# Nanobody side chains at the surface of a DUF559 domain

A surface that mixes hydrocarbon with charge poses a problem of compromise: a binder must cover the nonpolar groups without depriving their polar neighbours of partners. The site examined here, on a DUF559 domain-containing protein from the candidate phyla of bacteria, presented such a mixture across a helix, short strands and adjoining loops. The binder was a nanobody of 115 residues. All structures were modelled, so every effect on binding is a prediction rather than a measurement.

Target sequence: MYHRIITNANDGHKCDSISEAIIDNWLSKNKIPHERNKSYPNSKHLADWILPEKNIFVEYFGLARDSKRYDETIKLKRNICRKSGIKLIEIYPENVYPVLSLDKILKRA

Starting nanobody sequence: EVQLVESGGGLVQAGESLRLSCAASGSTSNISMMGWYRQPPGKQREGVAAILSDGEEFYAESVKGRFAISKANAKNTVYLQMNSLRPEDTAVYYCKVYVGSTEYWGQGTQVTVSS

Modelled complex:
Amino acid sequence: MYHRIITNANDGHKCDSISEAIIDNWLSKNKIPHERNKSYPNSKHLADWILPEKNIFVEYFGLARDSKRYDETIKLKRNICRKSGIKLIEIYPENVYPVLSLDKILKRA
Amino acid sequence: EVQLVESGGGLVQAGESLRLSCAASGSTSNISMMGWYRQPPGKQREGVAAILSDGEEFYAESVKGRFAISKANAKNTVYLQMNSLRPEDTAVYYCKVYVGSTEYWGQGTQVTVSS
Repeated sequence: MYHRIITNANDGHKCDSISEAIIDNWLSKNKIPHERNKSYPNSKHLADWILPEKNIFVEYFGLARDSKRYDETIKLKRNICRKSGIKLIEIYPENVYPVLSLDKILKRA
Repeated sequence: EVQLVESGGGLVQAGESLRLSCAASGSTSNISMMGWYRQPPGKQREGVAAILSDGEEFYAESVKGRFAISKANAKNTVYLQMNSLRPEDTAVYYCKVYVGSTEYWGQGTQVTVSS
């Protein structure tokens, strides 16, 4: 387990991990408008990104299946989005490594 | 299975340089990322730098401009050139590698920077 550290993406966004910076750079290279750290409705939880033209929340769940508490937070975020009519795109380590494979997930959104 | 061996740590004075190496061995046919993390005394582990298979580099803001990551693909080895070292760079430095979607960690090498 390790703490996150601020890592700047090429577009100047401050990311909480290297994996998030990789994803942020991919969004920029593909000219997909994105913003960091938007709050979930009626919650202090933050989404890693929003795609503002499509009103889509995007999350990198790098610690999925590592702890019950983390997995419960994933379920909570899914429920908030479902109840609010917000589309949630979930990115996992398998989508970043070995080859960044976000086309199916993000370009179709 | 993959094994990572870090080397190159030591004691240096502020302003000096060190070069860390990390060699990956075993089932290494699909390395997608190699990186360096550090754990300062009494603090949690933090990311320092990473390099992707396509050569794209990432740095923590605190080391950008002073540290440089590089790799030798034929040797499955990643390097960290640490210039203009400061006492706050004192930490155990760990190598991390993704092979497929699985992460692997080295045992760590101590870097101590005295004023």

Residues are numbered sequentially along each chain, not by an antibody scheme. Each trial altered the running best and was compared with it. The first running best was the starting nanobody, which could not be placed on the target with confidence.

## The binding loops and the edges of the site

Trial 1 combined S32N in CDR1 with E56D in CDR2, and the substitutions enhanced predicted affinity. A defined complex emerged, with binder Asn32 resting against target Pro98 and binder Asp56 forming a salt bridge with Lys29 on the target helix. Aspartate retains the charge of glutamate on a shorter, less mobile side chain, which may have suited this pairing, but the replacements were not tested separately. Both were carried forward.

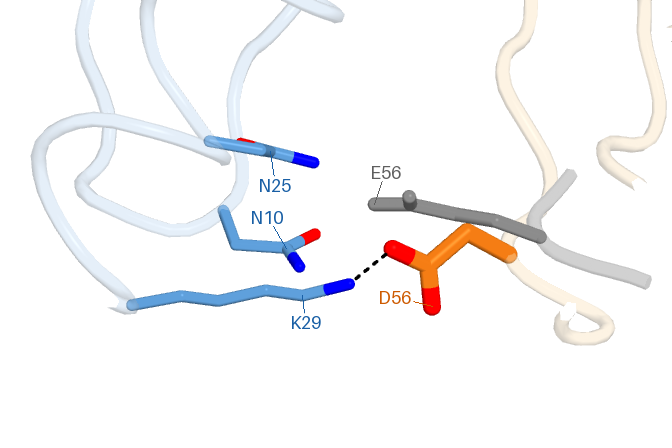
The E56D replacement near target Asn10, Asn25 and Lys29, with the old side chain in gray, the new one in orange and target residues in blue. Here and below, any dashes link polar atoms that lie close in one sampled model; some don't hold up in repeat predictions, and the text doesn't count them.

Trial 2 introduced S101Q in CDR3, and the variant's predicted hold was looser than that of the running best. Binder Ser101 had only grazed target Tyr97 and Pro98, yet with glutamine the binding mode became uncertain. A longer side chain may have been awkward at this edge, although such marginal contacts explained little.

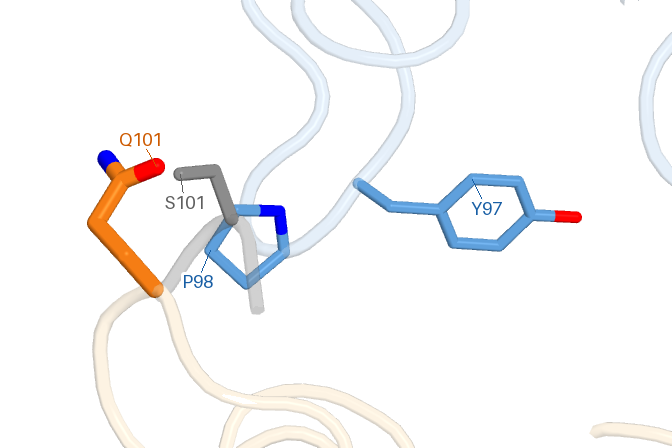
The S101Q replacement beside target Tyr97 and Pro98.

Trial 3 joined N32L, D56T and S101K, and predicted affinity fell sharply. No reliable complex remained. Threonine could not reproduce the salt bridge from binder Asp56 to target Lys29, while the other replacements changed the side chains beside target Pro98. Any of them could have contributed.

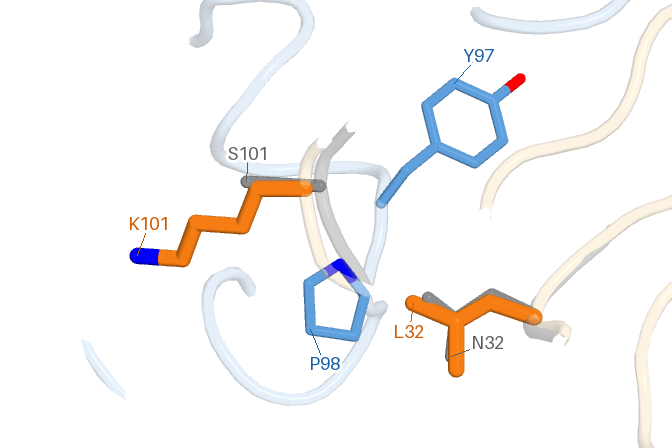
S101K and N32L near target Tyr97 and Pro98, superimposed on the earlier design's pose.

## Position 52 and the target helix

For L52I in CDR2, trial 4 predicted binding far weaker than that of the running best. Binder Leu52 had lain against target Ile22, whereas the isoleucine variant had no well-defined placement. The isomers are similarly hydrophobic but branch at different carbons. Shape may have mattered in this particular background, though the contacts did not account for so large a loss.

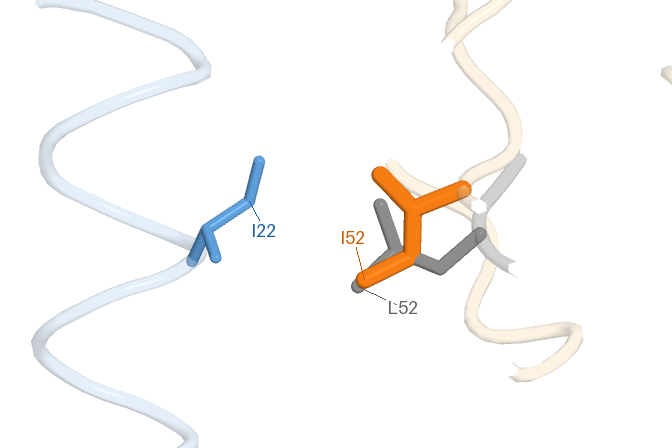
The L52I replacement beside target Ile22.

In trial 5, the L52Y, K96H and Y98D substitutions greatly reduced predicted affinity, leaving the complex unresolved. Binder Leu52 had contacted target Ile22, and in CDR3 Lys96 had hydrogen-bonded to target Tyr2 while Tyr98 lay against target Tyr97. Enlarging the first, shortening the second and exchanging the third's ring for a carboxylate were all plausible liabilities.

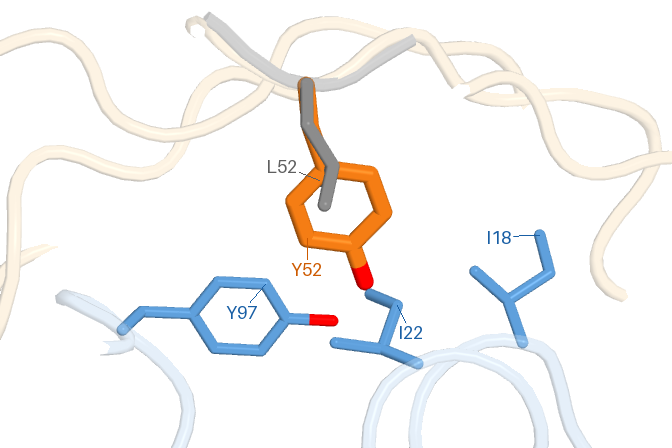
L52Y near target Ile18, Ile22 and Tyr97, superimposed on the earlier design's pose.

Trial 6 tested L52V, D54E and D56E, and the modelled hold was much looser than that of the running best. Binder Asp54 and Asp56 had both paired with target Lys29, but the variant could not be positioned reliably despite keeping their charges. Either the longer acids were poorly placed or valine covered target Ile22 inadequately, and other combinations of these effects remained possible.

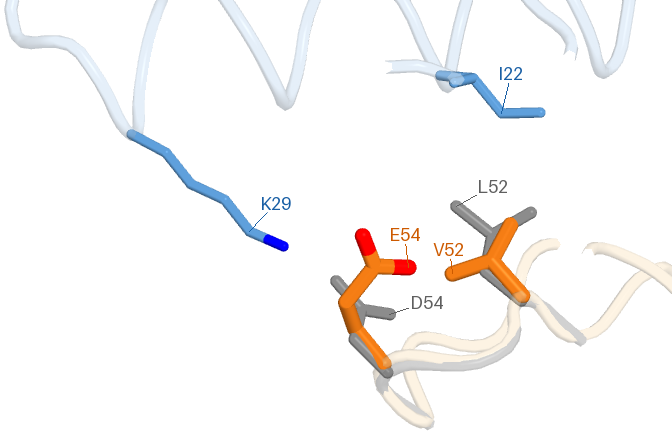
D54E and L52V near target Ile22 and Lys29, superimposed on the earlier design's pose.

With L52M in trial 7, predicted affinity stayed about the same. Methionine preserved the contact with target Ile22 and also reached target Tyr97. Its flexible, nonpolar chain apparently fitted here, but the extra reach brought no clear benefit, and Leu52 was retained.

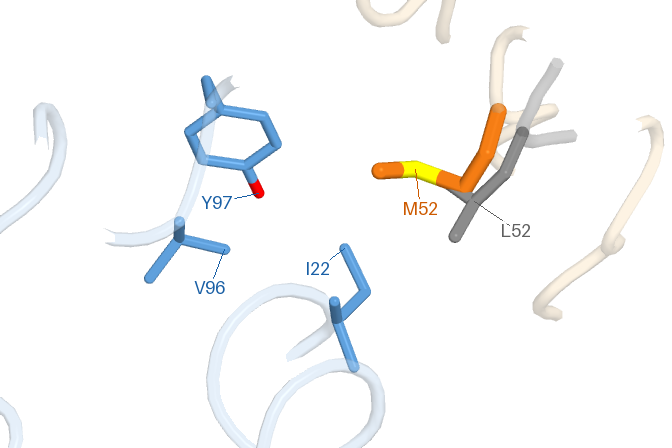
The L52M replacement among target Ile22, Val96 and Tyr97.

## CDR1 and the loop around target Tyr97

Trial 8 made the CDR1 replacement M33F, and predicted binding improved on the running best. Like methionine, phenylalanine lay against target Tyr97, but its flat, rigid ring probably offered a better match to that aromatic surface. Neighbouring contacts grew as well, with binder Asn32 reaching target Val99 and binder Tyr98 reaching target Pro98. Phe33 was carried forward.

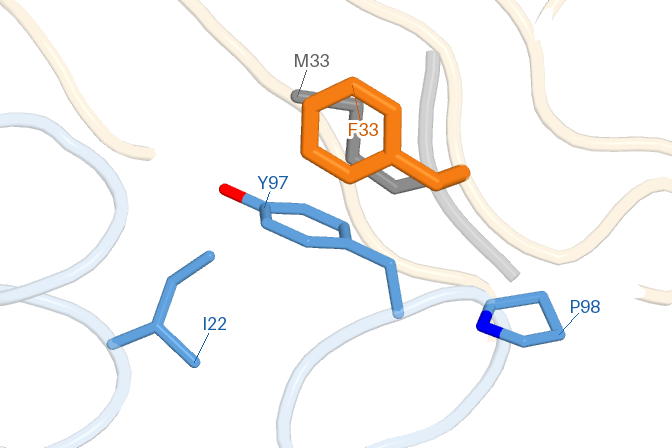
The M33F replacement near target Ile22, Tyr97 and Pro98.

The N32L and F33L substitutions of trial 9 severely reduced predicted affinity. Binder Asn32 had rested on target Pro98 and Val99, and Phe33 on target Tyr97; with leucine at both positions, no dependable arrangement was found. Hydrophobicity alone therefore seemed insufficient beside this loop, although the loss could not be assigned to either position.

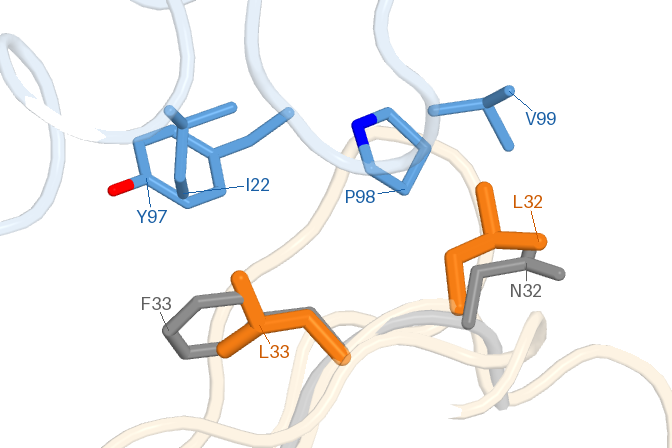
N32L and F33L near target Ile22, Tyr97, Pro98 and Val99, superimposed on the earlier design's pose.

## CDR2 between the helix and the strand

Trial 10 introduced F58V in CDR2, and the predicted hold was firmer than that of the running best. Phenylalanine had contacted target Ala21, Ile22 and Asn25, whereas valine kept Ala21 and Ile22 and exchanged Asn25 for Ile18. Elsewhere, binder Tyr37 met target Ile18, binder Glu61 met target Asn8, and the backbone of binder Tyr59 hydrogen-bonded to that of Asn8. The smaller side chain may have let the nanobody settle closer against both helix and strand. Val58 was carried forward.

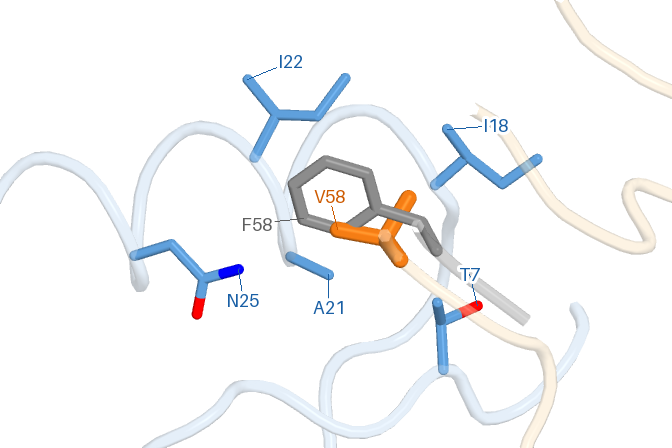
The F58V replacement among target Thr7, Ile18, Ala21, Ile22 and Asn25.

Trial 11 paired G55D with Y59N in CDR2, and predicted affinity was essentially unchanged. Neither glycine nor aspartate at binder position 55 made lasting contact, and Asn59 kept the backbone hydrogen bond to target Asn8. Binder Asp56 gained packing against target Asn25, while binder Asn32 left target Pro98. The pair was not adopted.

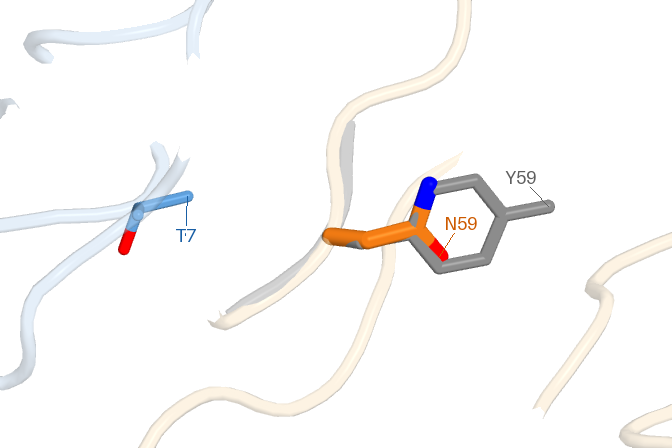
The Y59N replacement of trial 11 beside target Thr7.

Trial 12 tested Y59N alone, and predicted binding again matched the running best. The bond to target Asn8 used main-chain atoms, which probably explained why the aromatic ring was dispensable. Binder Asp56 acquired a hydrogen bond to target Asn10 and binder Glu61 touched target Lys14, but these additions did not displace the running best.

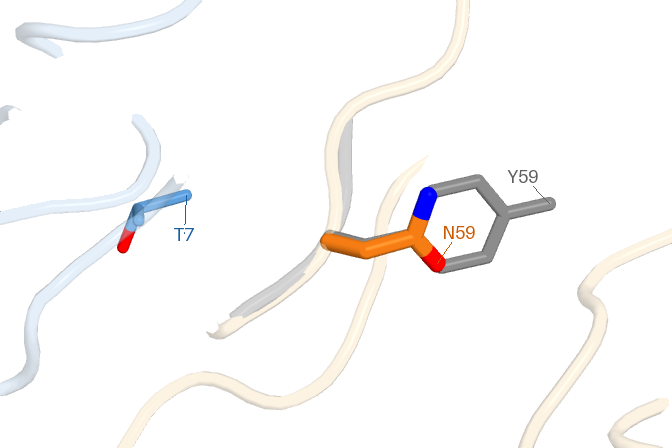
The Y59N replacement of trial 12 beside target Thr7.

## CDR3 and the loop around target Tyr97

The Y98E substitution in trial 13 markedly reduced predicted affinity. Binder Tyr98 had covered target Tyr97 and Pro98, and the glutamate variant lacked a credible binding mode. Both target residues present ring surfaces that suit an aromatic partner and offer a carboxylate no countercharge. This single replacement suggested that Y98D had also been a liability in trial 5.

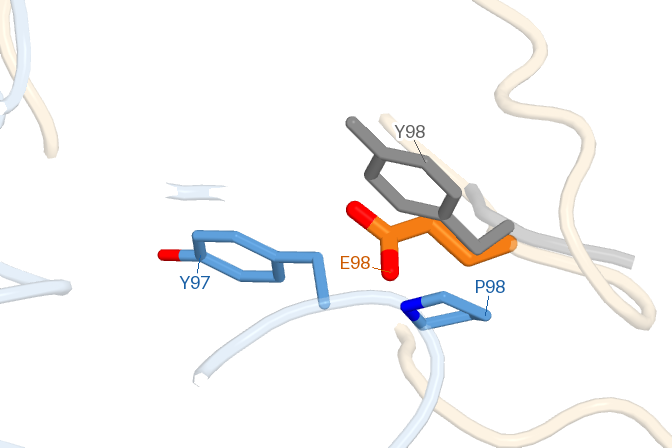
The Y98E replacement beside target Tyr97 and Pro98.

Trial 14 combined V58M, Y98R and S101N, and the predicted hold was far looser than that of the running best. The nanobody adopted a different orientation. Binder Met58 retained target Ala21 and Ile22 but traded Ile18 for His3, binder Arg98 kept target Tyr97 but lost Pro98, and binder Asn101 lacked serine's faint contact with Pro98. The result was consistent with preferences for a compact residue at 58 and a ring at 98, without isolating either.

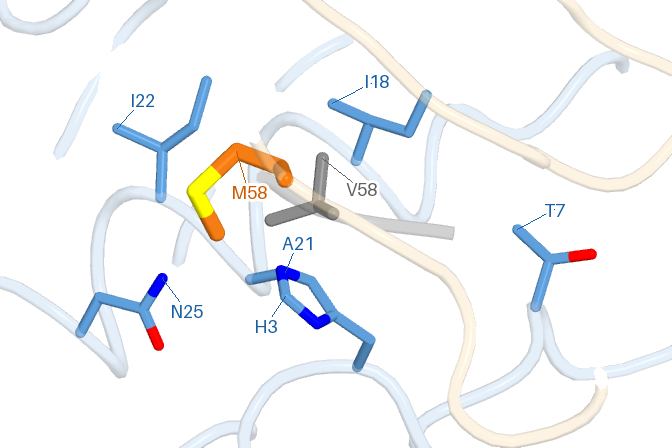
The V58M replacement among target His3, Thr7, Ile18, Ala21, Ile22 and Asn25.

## CDR2 and the neighbouring loops

For L52I with Y59N in trial 15, predicted affinity stayed level, and the running best was retained. Binder Ile52 contacted target Ile22 as leucine had, and the backbone bond to target Asn8 persisted. Binder Asp56 and Val58 gained contacts with target Asn25 and Thr7, respectively. The contrast with trial 4 showed that isoleucine was not inherently unsuitable, perhaps because Phe33 and Val58 now steadied the complex.

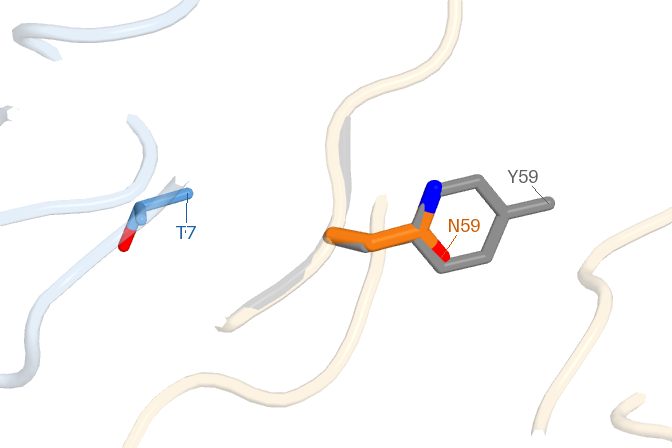
The Y59N replacement of trial 15 beside target Thr7.

Trial 16 combined L52I, Y59N and V99G, and predicted binding was comparable to the running best, which again stood. The contacts seen in trial 15 recurred, joined by a hydrogen bond from binder Asp56 to target Asn10. Binder position 99, in CDR3, had no persistent target contact as either valine or glycine, which probably made its side chain expendable.

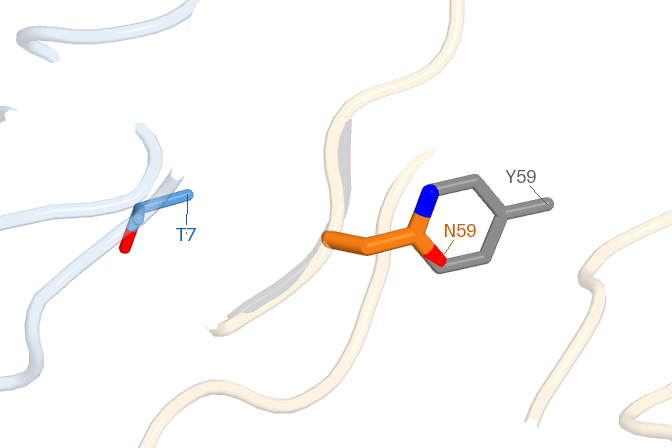
The Y59N replacement of trial 16 beside target Thr7.

In trial 17, the I31P, G55D and Y59N substitutions enhanced predicted affinity. Binder positions 31 and 55 had no stable target contact before or after, and position 59 kept its backbone bond to target Asn8. Binder Phe33 gained target Ile22, binder Asp56 engaged target Asn10 and Asn25, and binder Asn32 lost target Pro98. Because G55D with Y59N had been neutral in trial 11, the comparison pointed to I31P, at least in their company. Proline restricts the backbone and may have shaped CDR1 favorably for Phe33. All three replacements were carried forward.

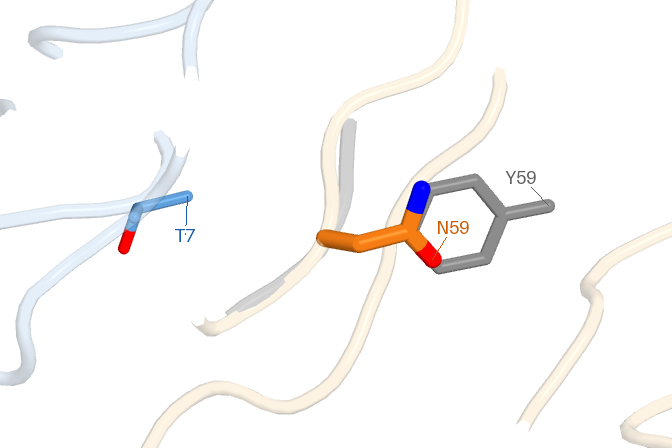
The Y59N replacement of trial 17 beside target Thr7.

## CDR2 along the target helix

Trial 18 introduced D54K, and the computed hold was much looser than that of the running best. Binder Asp54 had formed a salt bridge with target Lys29, whereas the lysine variant had no trustworthy placement. Charge reversal removed that attraction and probably substituted a repulsion, for which the remaining Asp56 did not compensate.

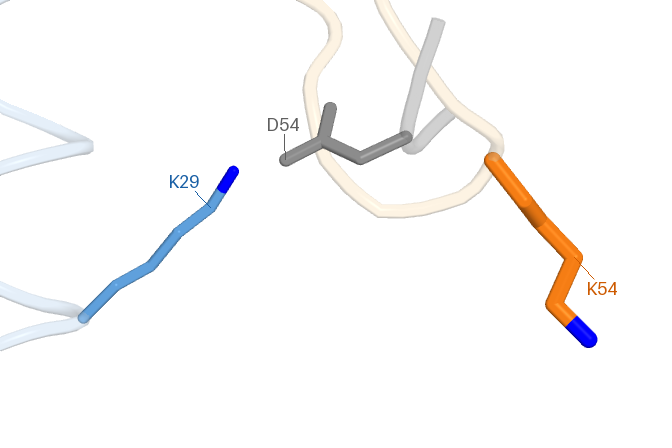
D54K beside target Lys29, superimposed on the earlier design's pose.

With D54Y and V58H in trial 19, predicted affinity dropped steeply and the complex was again undefined. Tyrosine removed the charge facing target Lys29, while histidine put a polar ring where binder Val58 had fitted among target Thr7, Ile18, Ala21 and Ile22. Both changes ran against earlier preferences, but their effects could not be separated.

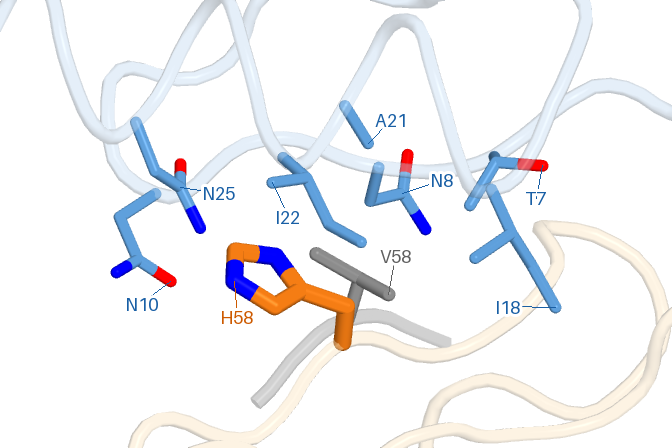
V58H among target Thr7, Asn8, Asn10, Ile18, Ala21, Ile22 and Asn25, superimposed on the earlier design's pose.

## The interface as a whole

The best design overall came from trial 17 and carried I31P, S32N, M33F, G55D, E56D, F58V and Y59N. Its predicted binding was far better than that of the starting nanobody, although the interface was modelled with only moderate confidence.

Final nanobody sequence: EVQLVESGGGLVQAGESLRLSCAASGSTSNPNFMGWYRQPPGKQREGVAAILSDDDEVNAESVKGRFAISKANAKNTVYLQMNSLRPEDTAVYYCKVYVGSTEYWGQGTQVTVSS

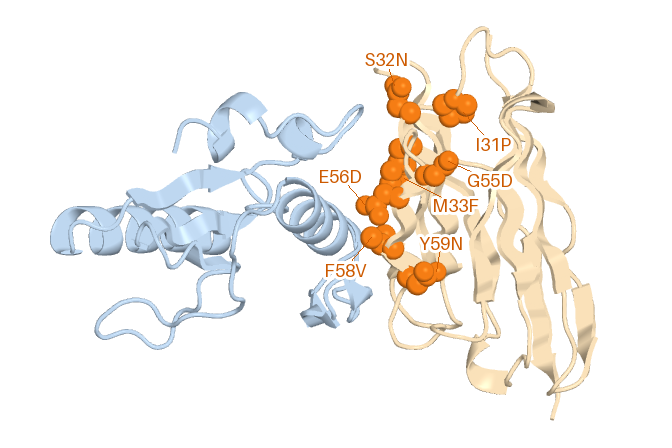
The whole final complex, with the target in pale blue, the binder in pale orange and side chains that differ from the start as orange spheres.

The predictions favored nonpolar cover for target Ile18, Ala21 and Ile22, supplied by compact valine at binder position 58 and leucine at 52, with support from Tyr37 and Ala50. Position 52 tolerated methionine, and isoleucine in some backgrounds. Around target Tyr97 and Pro98 they favored aromatic rings, namely binder Phe33 and Tyr98, with binder Asn32 beside target Val99 and Pro31 possibly shaping the loop.

At target Lys29, the favored partners were short acidic side chains, binder Asp54 and Asp56, the latter also hydrogen-bonding to target Asn10 and Asn25. Binder positions 57, 59 and 61 bonded through their backbones to target Asn25, Asn8 and Ile6, respectively, and Glu61 also paired with target Lys14. Side-chain identity seemed to matter less at binder positions 55, 59 and 99.

The predictions argued most clearly against a positive charge at binder position 54, an acid at 98 and a bulky ring at 58. More tentatively, they disfavored longer side chains at 101 and leucine in place of Asn32 and Phe33.